# A Helical Minibinder Against a YARHG Domain

The target is a YARHG domain-containing protein from Roseobacteraceae: MRLSHFVSALVALPFIASTAQADERCNDLWFTRNAIINQAGYCFGSPLGQALFDNSDCQGKSVTLSSEAQRQVAQVQEMEKQANCRVDSSASWLDLQDLAQRRKLWHFPIWDDFESACIGWLSSPAALRAGHNTEAPLIGQIQVGDTVRYGHQVWGDWSYAMIFDANWAFKTAGWINFNEADEACEEFAG

The starting binder has 63 residues in three helices: MPGIIRYLRQLYLENGGEFSEEILKIFEKYDEIKRNKGKDKEKVKELKKEAKELLDKIREAEK

Here is the predicted structure of the unmutated complex.
């Protein structure tokens, strides 16, 4: 029995995992960049842009971005370039677990490569908001026992979080404020 | 605790100066706690308090 043949099969597993993470990161980055542009009034011509964003009252294909939006778009574009992202804009859907929640957002999360988790939420149920301020609408809630996944850039006391149940089934997502909520976990990773 | 550590990490990457040594001490303690997945609740409670105090100190200095 050759050890090299068995080792080749094991190497294939890490390769598959890396490919899945790259797709998630690229879809994440693509959505944030285009959500910022759409919020400024951009009219999408691509099938994917039309499927994901409201083009009914857009302004055109030459929109003015605030200084902050310009910085965020430039940062996201550079991250997409470094990751060699190849999002298919002719598709009719984007594979993001939290897509439905992202379409409700006022402020869009930016991927940060520092994944971490609060496993088994111990604190009182916590509000998830559409944006990183206390006036943004509630769009979800963290419940006791939930797993809270982080992986996006922080905005002061605000973090974008994706929420899973104890079996890692996706539940919801949004912005949490750690001045409003106390974070306590049975375990943590990252 | 992961939430407040993520905030301190971002401050460390953005500012790179006055509080860097204090933030790195928090990270060293956090790494030790993570080896046990945060199950030592007394150590977690102590570090969470220390991290919050450092964050308040950084915020005050920025006023």
């Amino acid at each position: 029995m050759r050890l090299s043949h068995f080792v080749s099969a094991l190497v294939a597993l890490p390769f598959i995992a890396s490919t899945a993470q790259a797709d998630e990161r690229c879809n994440d980055l693509w959505f944030t960049r285009n959500a910022i542009i759409n919020q400024a009034g951009y009219c999408f011509g691509s099938p994917l842009g039309q499927a994901l964003f409201d083009n009914s009252d857009c302004q055109g294909k030459s929109v003015t971005l605030s200084s902050e939006a310009q910085r965020q778009v430039a940062q996201v574009q550079e991250m997409e370039k470094q990751a060699n992202c190849r999002v298919d804009s002719s598709a009719s859907w984007l594979d993001l677990q939290d897509l439905a929640q992202r379409r409700k957002l006022w402020h869009f999360p930016i991927w940060d490569d520092f994944e971490s988790a609060c496993i088994g939420w111990l604190s009182s149920p916590a509000a998830l908001r559409a944006g990183h301020n206390t006036e943004a609408p509630l769009i979800g809630q963290i419940q006791v026992g939930d797993t809270v996944r982080y992986g996006h850039q922080v905005w002061g006391d605000w973090s974008y979080a994706m929420i899973f149940d104890a079996n890692w089934a996706f539940k919801t997502a949004g912005w949490i404020n750690f001045n409003e909520a106390d974070e306590a976990c049975e375990e943590f990773a990252g | 605790m992961p939430g407040i550590i993520r905030y301190l990490r971002q401050l460390y990457l953005e500012n790179g100066g006055e509080f860097s040594e204090e933030i790195l001490k928090i990270f060293e303690k956090y790494d030790e706690i993570k080896r046990n997945k945060g199950k030592d609740k007394e150590k977690v409670k102590e570090l969470k308090k220390e991290a919050k105090e450092l964050l308040d100190k950084i915020r005050e200095a920025e006023k």

The site combines the target's aromatic Phe114, Tyr150 and Phe188 with the acidic Asp112, Asp157, Glu183 and their neighbors. Residues numbered above 100 belong to the target, and all others, including every mutated one, belong to the binder. Each step changes the working design, the best one so far. All structures and binding effects here come from computation, not experiment.

## The second helix and its loop

Problem: Tyr30 rests against the target's Phe188. What happens with Y30M?

Solution: The mutation is predicted to weaken binding and is set aside. Methionine finds no lasting partner, and Met1 and Ile33 also leave Phe188. The tyrosine ring probably helps organize this patch.

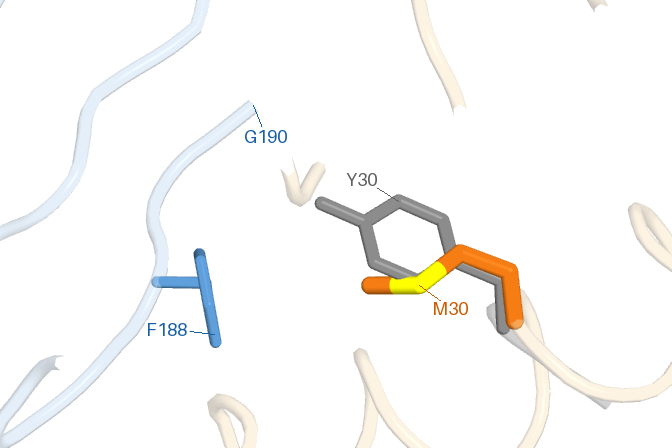
Y30M near Phe188 and Gly190, with the old side chain gray, the new one orange and target residues blue. The close-ups each come from a single predicted structure, whose polar contacts are dashed; the text goes by what most predictions agree on, which may be fewer bonds.

Problem: Gly38, in the loop, only grazes Glu186 and Phe188. How does G38E fare?

Solution: The modelled interaction gets stronger, and G38E enters the working design. Glu38 has no consistent target contact, so the benefit may be indirect. Met1 trades Glu183 and Phe188 for Phe114 and the Ala189 backbone, while Tyr30 gains a hydrogen bond to the Gly190 backbone.

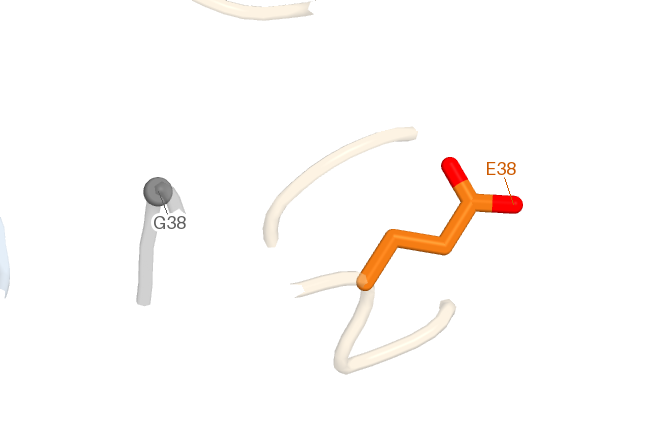
G38E, with the old binder laid onto the new pose and no target residue close enough to draw.

## Along the first and third helices

Problem: Arg6 forms a salt bridge with Asp112, lies against Tyr150, and hydrogen-bonds to Ser116 and the backbones of Phe114 and His152. What does R6V do?

Solution: It is predicted to weaken binding greatly, and arginine stays. The binder can no longer be placed reliably on the target. Valine lacks the reach, charge and hydrogen-bond donors that this polar network appears to need.

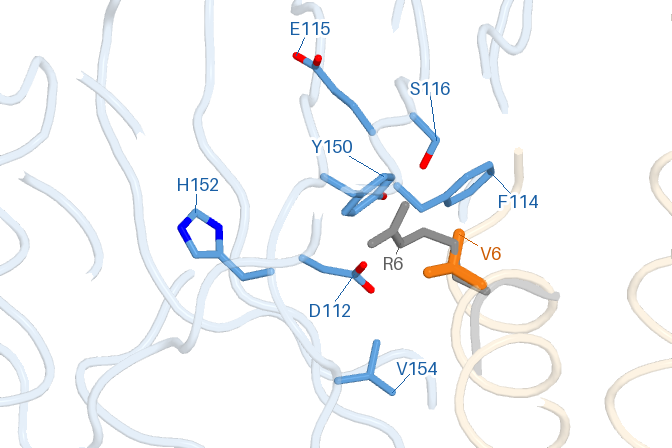
R6V with Asp112, Phe114, Ser116, Tyr150 and His152.

Problem: Lys48 hydrogen-bonds to the Glu183 backbone. What follows from K48F?

Solution: The modelled interaction gets weaker, so lysine remains. The ring lies across Glu183, Ala184, Cys185 and Phe188, but the binder shifts, and both Met1 and Arg6 lose contacts with Phe114. Those losses may outweigh the new packing.

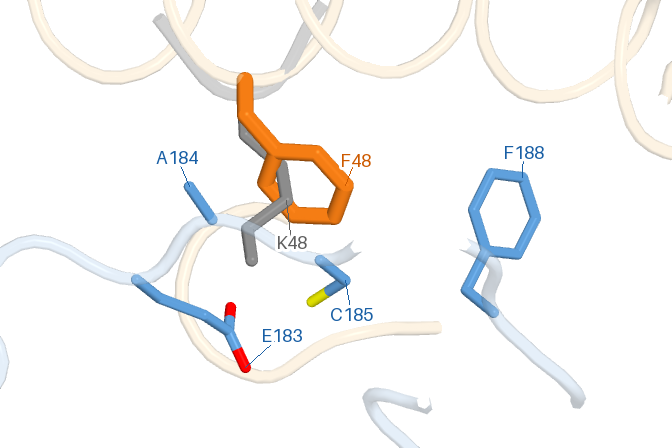
K48F with Glu183, Ala184, Cys185 and Phe188, the old binder laid onto the new pose.

Problem: Arg59 makes a salt bridge with Asp157. How does R59Y compare?

Solution: Tyrosine is predicted to weaken binding and is not kept. It merely brushes Gly156 and Asp157, and the lost charge pairing is the likely cost.

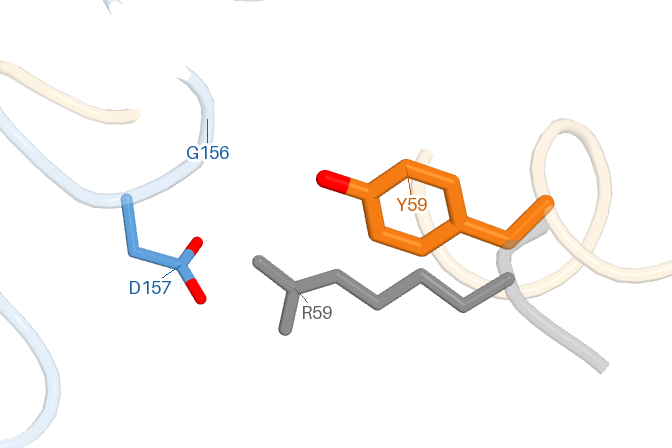
R59Y beside Gly156 and Asp157.

Problem: Tyr7 leans on Val154 and Gly156. What comes of Y7V?

Solution: This mutation is predicted to strengthen binding and is carried forward. Valine touches Asp157 and Phe178, Met1 returns from Phe114 and Ala189 to Glu183 and Phe188, and Pro2 meets Ala117. A smaller side chain may let the first helix settle more comfortably.

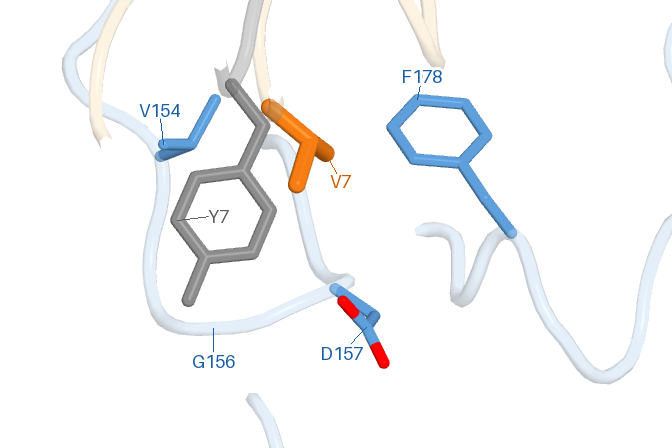
Y7V among Val154, Gly156, Asp157 and Phe178.

Problem: With Val7 in place, Lys48 pairs with Asp182 and bonds to the Glu183 backbone. What does K48F do now?

Solution: Predicted binding is essentially unchanged, and the working design keeps lysine. The ring covers the same residues as before, while Met1 switches to bonds with Ser116, Ala189 and Gly190. Packing may roughly repay the lost polar contacts this time, which suggests that a mutation's effect depends on its background.

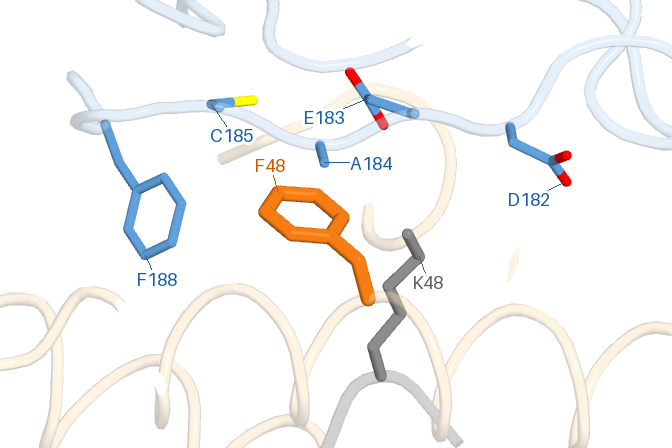
K48F in the Val7 background, with Asp182, Glu183, Ala184, Cys185 and Phe188.

## The start of the first helix

Problem: Gly3 has only a backbone hydrogen bond to Glu183. What is the effect of G3I?

Solution: The modelled interaction gets stronger, and Ile3 joins the working design. The backbone bond survives, and the side chain nestles among Tyr150, Ser159, Ile176, Phe178 and Glu183. It probably fills a largely hydrophobic pocket that glycine leaves empty. Met1 also moves back to Phe114, bonding to Ser116 and Ala189.

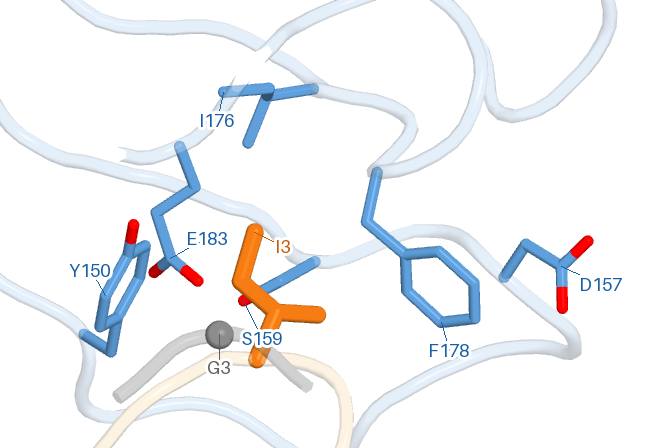
G3I surrounded by Tyr150, Ser159, Ile176, Phe178 and Glu183.

Problem: Ile3 now occupies that pocket. What happens with I3Q?

Solution: Glutamine is predicted to weaken binding, so isoleucine stays. Gln3 still touches Tyr150 and Phe178 and adds a hydrogen bond to Ser159, but it loses Ile176. That bond seems not to repay the cost of burying a polar amide.

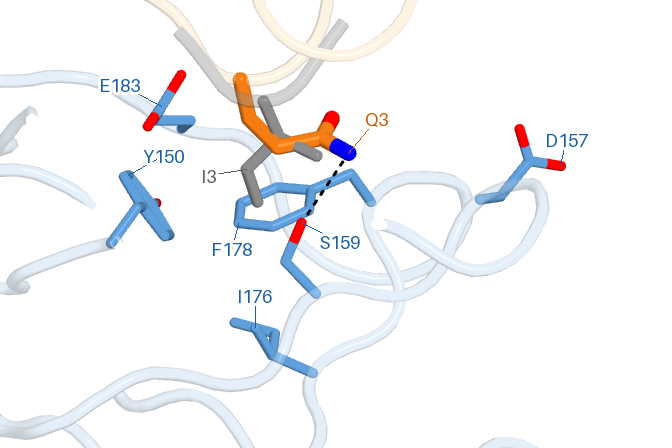
I3Q with Tyr150, Ser159, Ile176, Phe178 and Glu183.

## The third helix and the loop before it

Problem: Lys41 lies against Leu122 and forms a salt bridge with Glu186. How does the charge reversal K41E fare?

Solution: The modelled interaction holds about level, and the mutation is not adopted. Glu41 only skims Leu122. The salt bridge apparently adds little, perhaps because water competes for it.

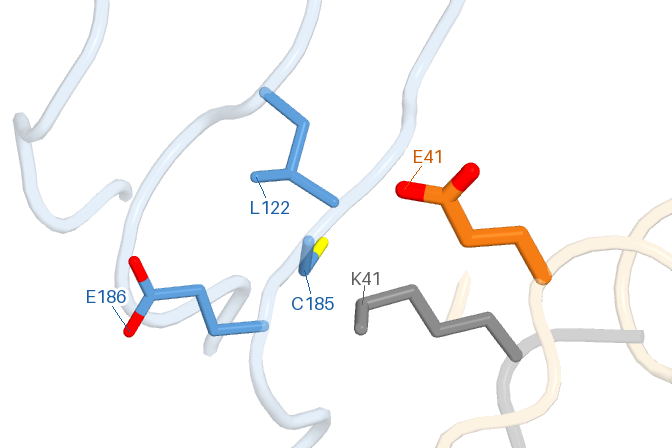
K41E near Leu122, Cys185 and Glu186.

Problem: Lys48 now engages Glu183 through a salt bridge and a backbone hydrogen bond. What does K48A do?

Solution: It is predicted to weaken binding and is dropped. Alanine makes no persistent contact, and Ile3 loses Ile176. Unlike phenylalanine, it is probably too short to offer anything in exchange for lysine's bonds.

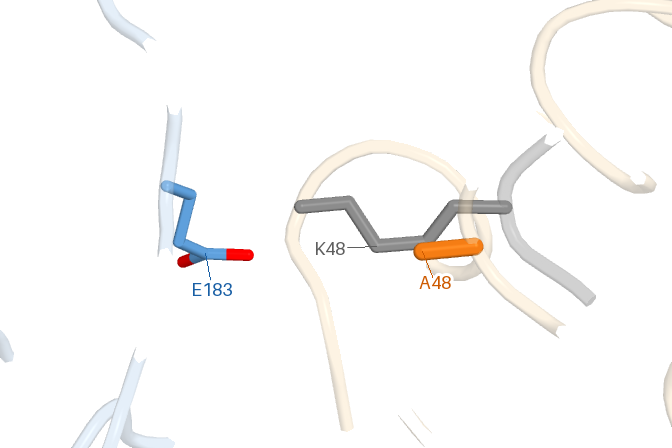
K48A opposite Glu183.

Problem: Lys39 has no regular target partner in the working design. What comes of K39E?

Solution: Predicted binding stays much the same, and lysine is retained. Glu39 touches Glu187, evidently at little cost despite their like charges.

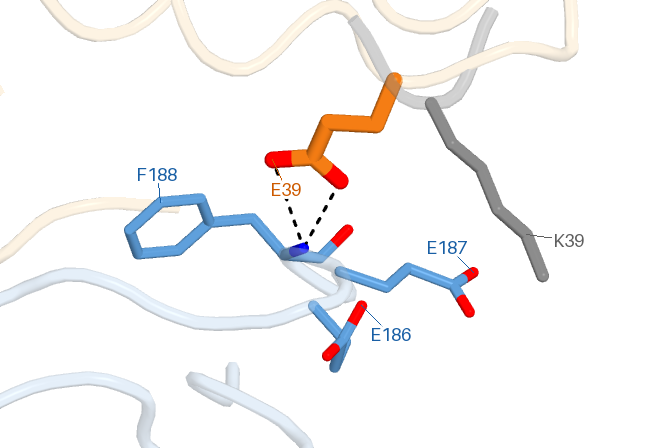
K39E beside Glu186, Glu187 and Phe188.

## The amino terminus and the third helix

Problem: Pro2 sits against Phe188. What follows from P2G?

Solution: The modelled interaction gets far weaker, so proline stays. Gly2 and Met1 bond to Glu183 through their backbones, but Met1 lets go of Phe114, Ser116 and Ala189. Proline likely supplies both packing and the stiffness that positions the terminus.

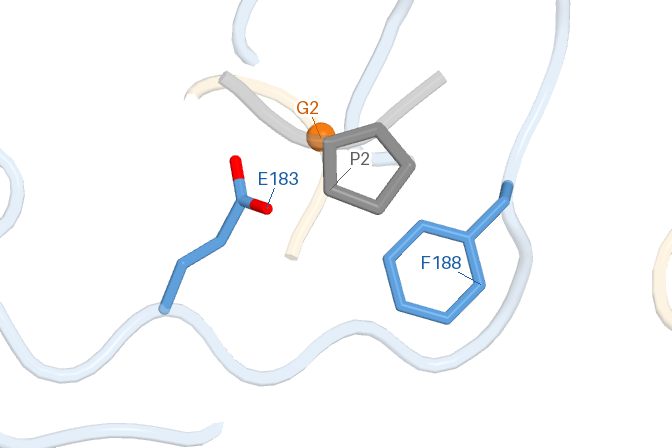
P2G with Glu183 and Phe188.

Problem: Ile4 contacts Phe178. How does I4Y compare?

Solution: The mutation is predicted to weaken binding and is left behind. Tyrosine keeps the contact and adds a hydrogen bond to the Phe178 backbone, yet Ile3 loses Ser159 and Ile176. The larger ring may pry its neighbor partly out of the pocket.

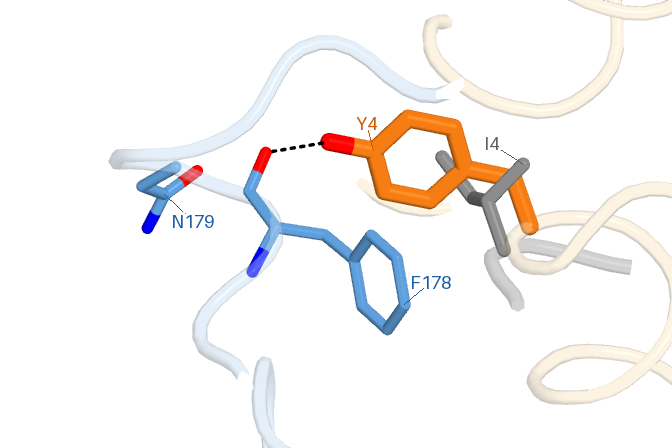
I4Y next to Phe178 and Asn179.

Problem: Lys41 still meets Leu122 and Glu186. What happens with K41N?

Solution: There is no clear change in the modelled interaction, and lysine remains. Asparagine exchanges those contacts for a hydrogen bond to the Cys185 backbone, apparently an even trade.

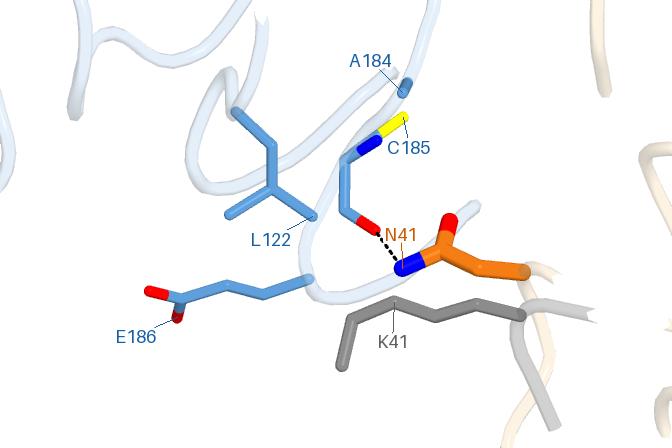
K41N with Leu122, Ala184, Cys185 and Glu186.

Problem: What if K41L puts a hydrophobic side chain where Lys41 meets Leu122 and Glu186?

Solution: Predicted binding again hardly moves, and the working design stands. Leucine keeps only the Leu122 contact. Since positive, negative, polar and nonpolar residues all fare alike, this position probably contributes little.

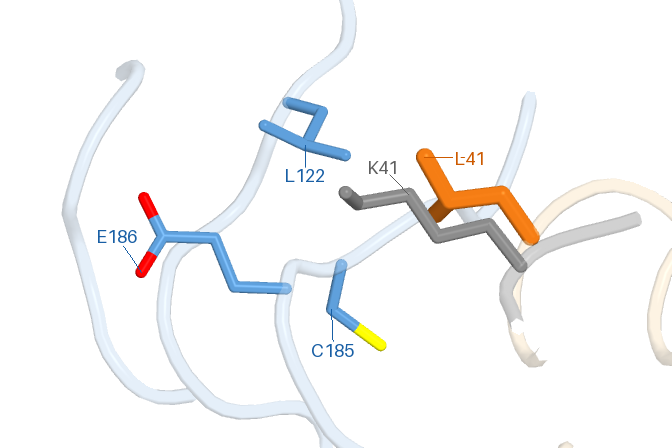
K41L near Leu122, Cys185 and Glu186.

Problem: Met1 rests on Phe114, while its backbone bonds to Ser116, Ala189 and Gly190. What is the effect of M1N?

Solution: Asparagine is predicted to weaken binding sharply, and methionine is kept. Asn1 touches only Glu183, and Ile3 loses Ser159. Methionine's hydrophobic side chain may be what holds the terminal backbone in place for those bonds.

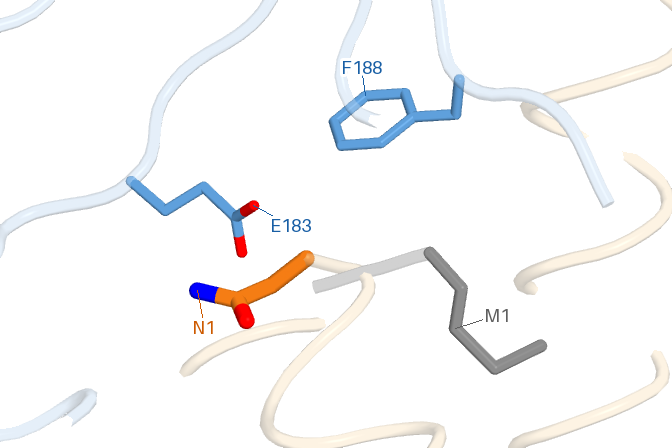
M1N with Glu183 and Phe188, the old binder laid onto the new pose.

Problem: Val44 touches Phe188. What does V44I do?

Solution: The modelled interaction is about equal, so valine stays. Isoleucine meets the same ring, and its extra carbon seems to add nothing.

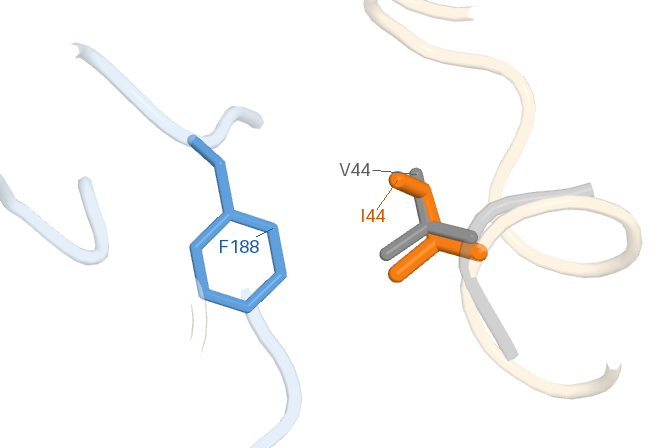
V44I against Phe188.

## The whole interface

The best design carries G38E, Y7V and G3I: MPIIIRVLRQLYLENGGEFSEEILKIFEKYDEIKRNKEKDKEKVKELKKEAKELLDKIREAEK

It is predicted to bind far more strongly than the starting binder, and its interface is modelled with confidence.

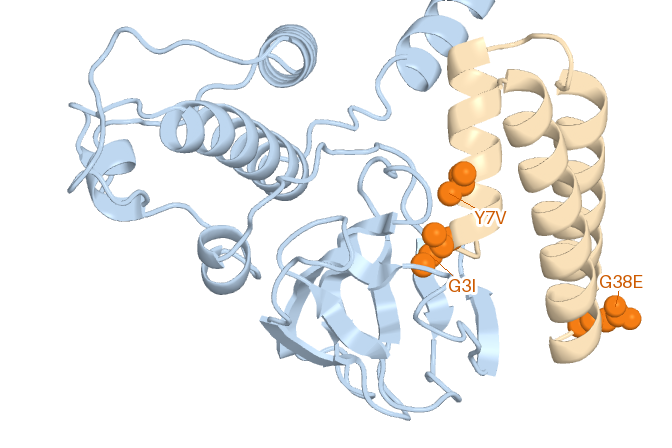
The final complex, with the target pale blue, the binder pale orange and side chains that differ from the start as orange spheres.

The predictions favor an interface built around the binder's first few residues. Position 1 suits methionine against Phe114, position 2 a rigid proline against Phe188, and position 3 a hydrophobic isoleucine among Tyr150, Ile176 and Phe178. Arginine at position 6 serves Asp112 and the polar groups around it. Nearby, positions 4 and 7 do better with branched aliphatic residues than with tyrosine.

Farther along, the predictions favor tyrosine at 30, a side chain long enough to reach Glu183 at 48, such as lysine, and arginine at 59 to pair with Asp157. Glutamate at 38 helps for reasons the contacts leave unclear, while positions 39, 41 and 44 tolerate the changes tried. The main things to avoid are a flexible or polar terminus, a short nonpolar replacement for Arg6, and any new hydrogen bond that costs position 3 its hydrophobic packing.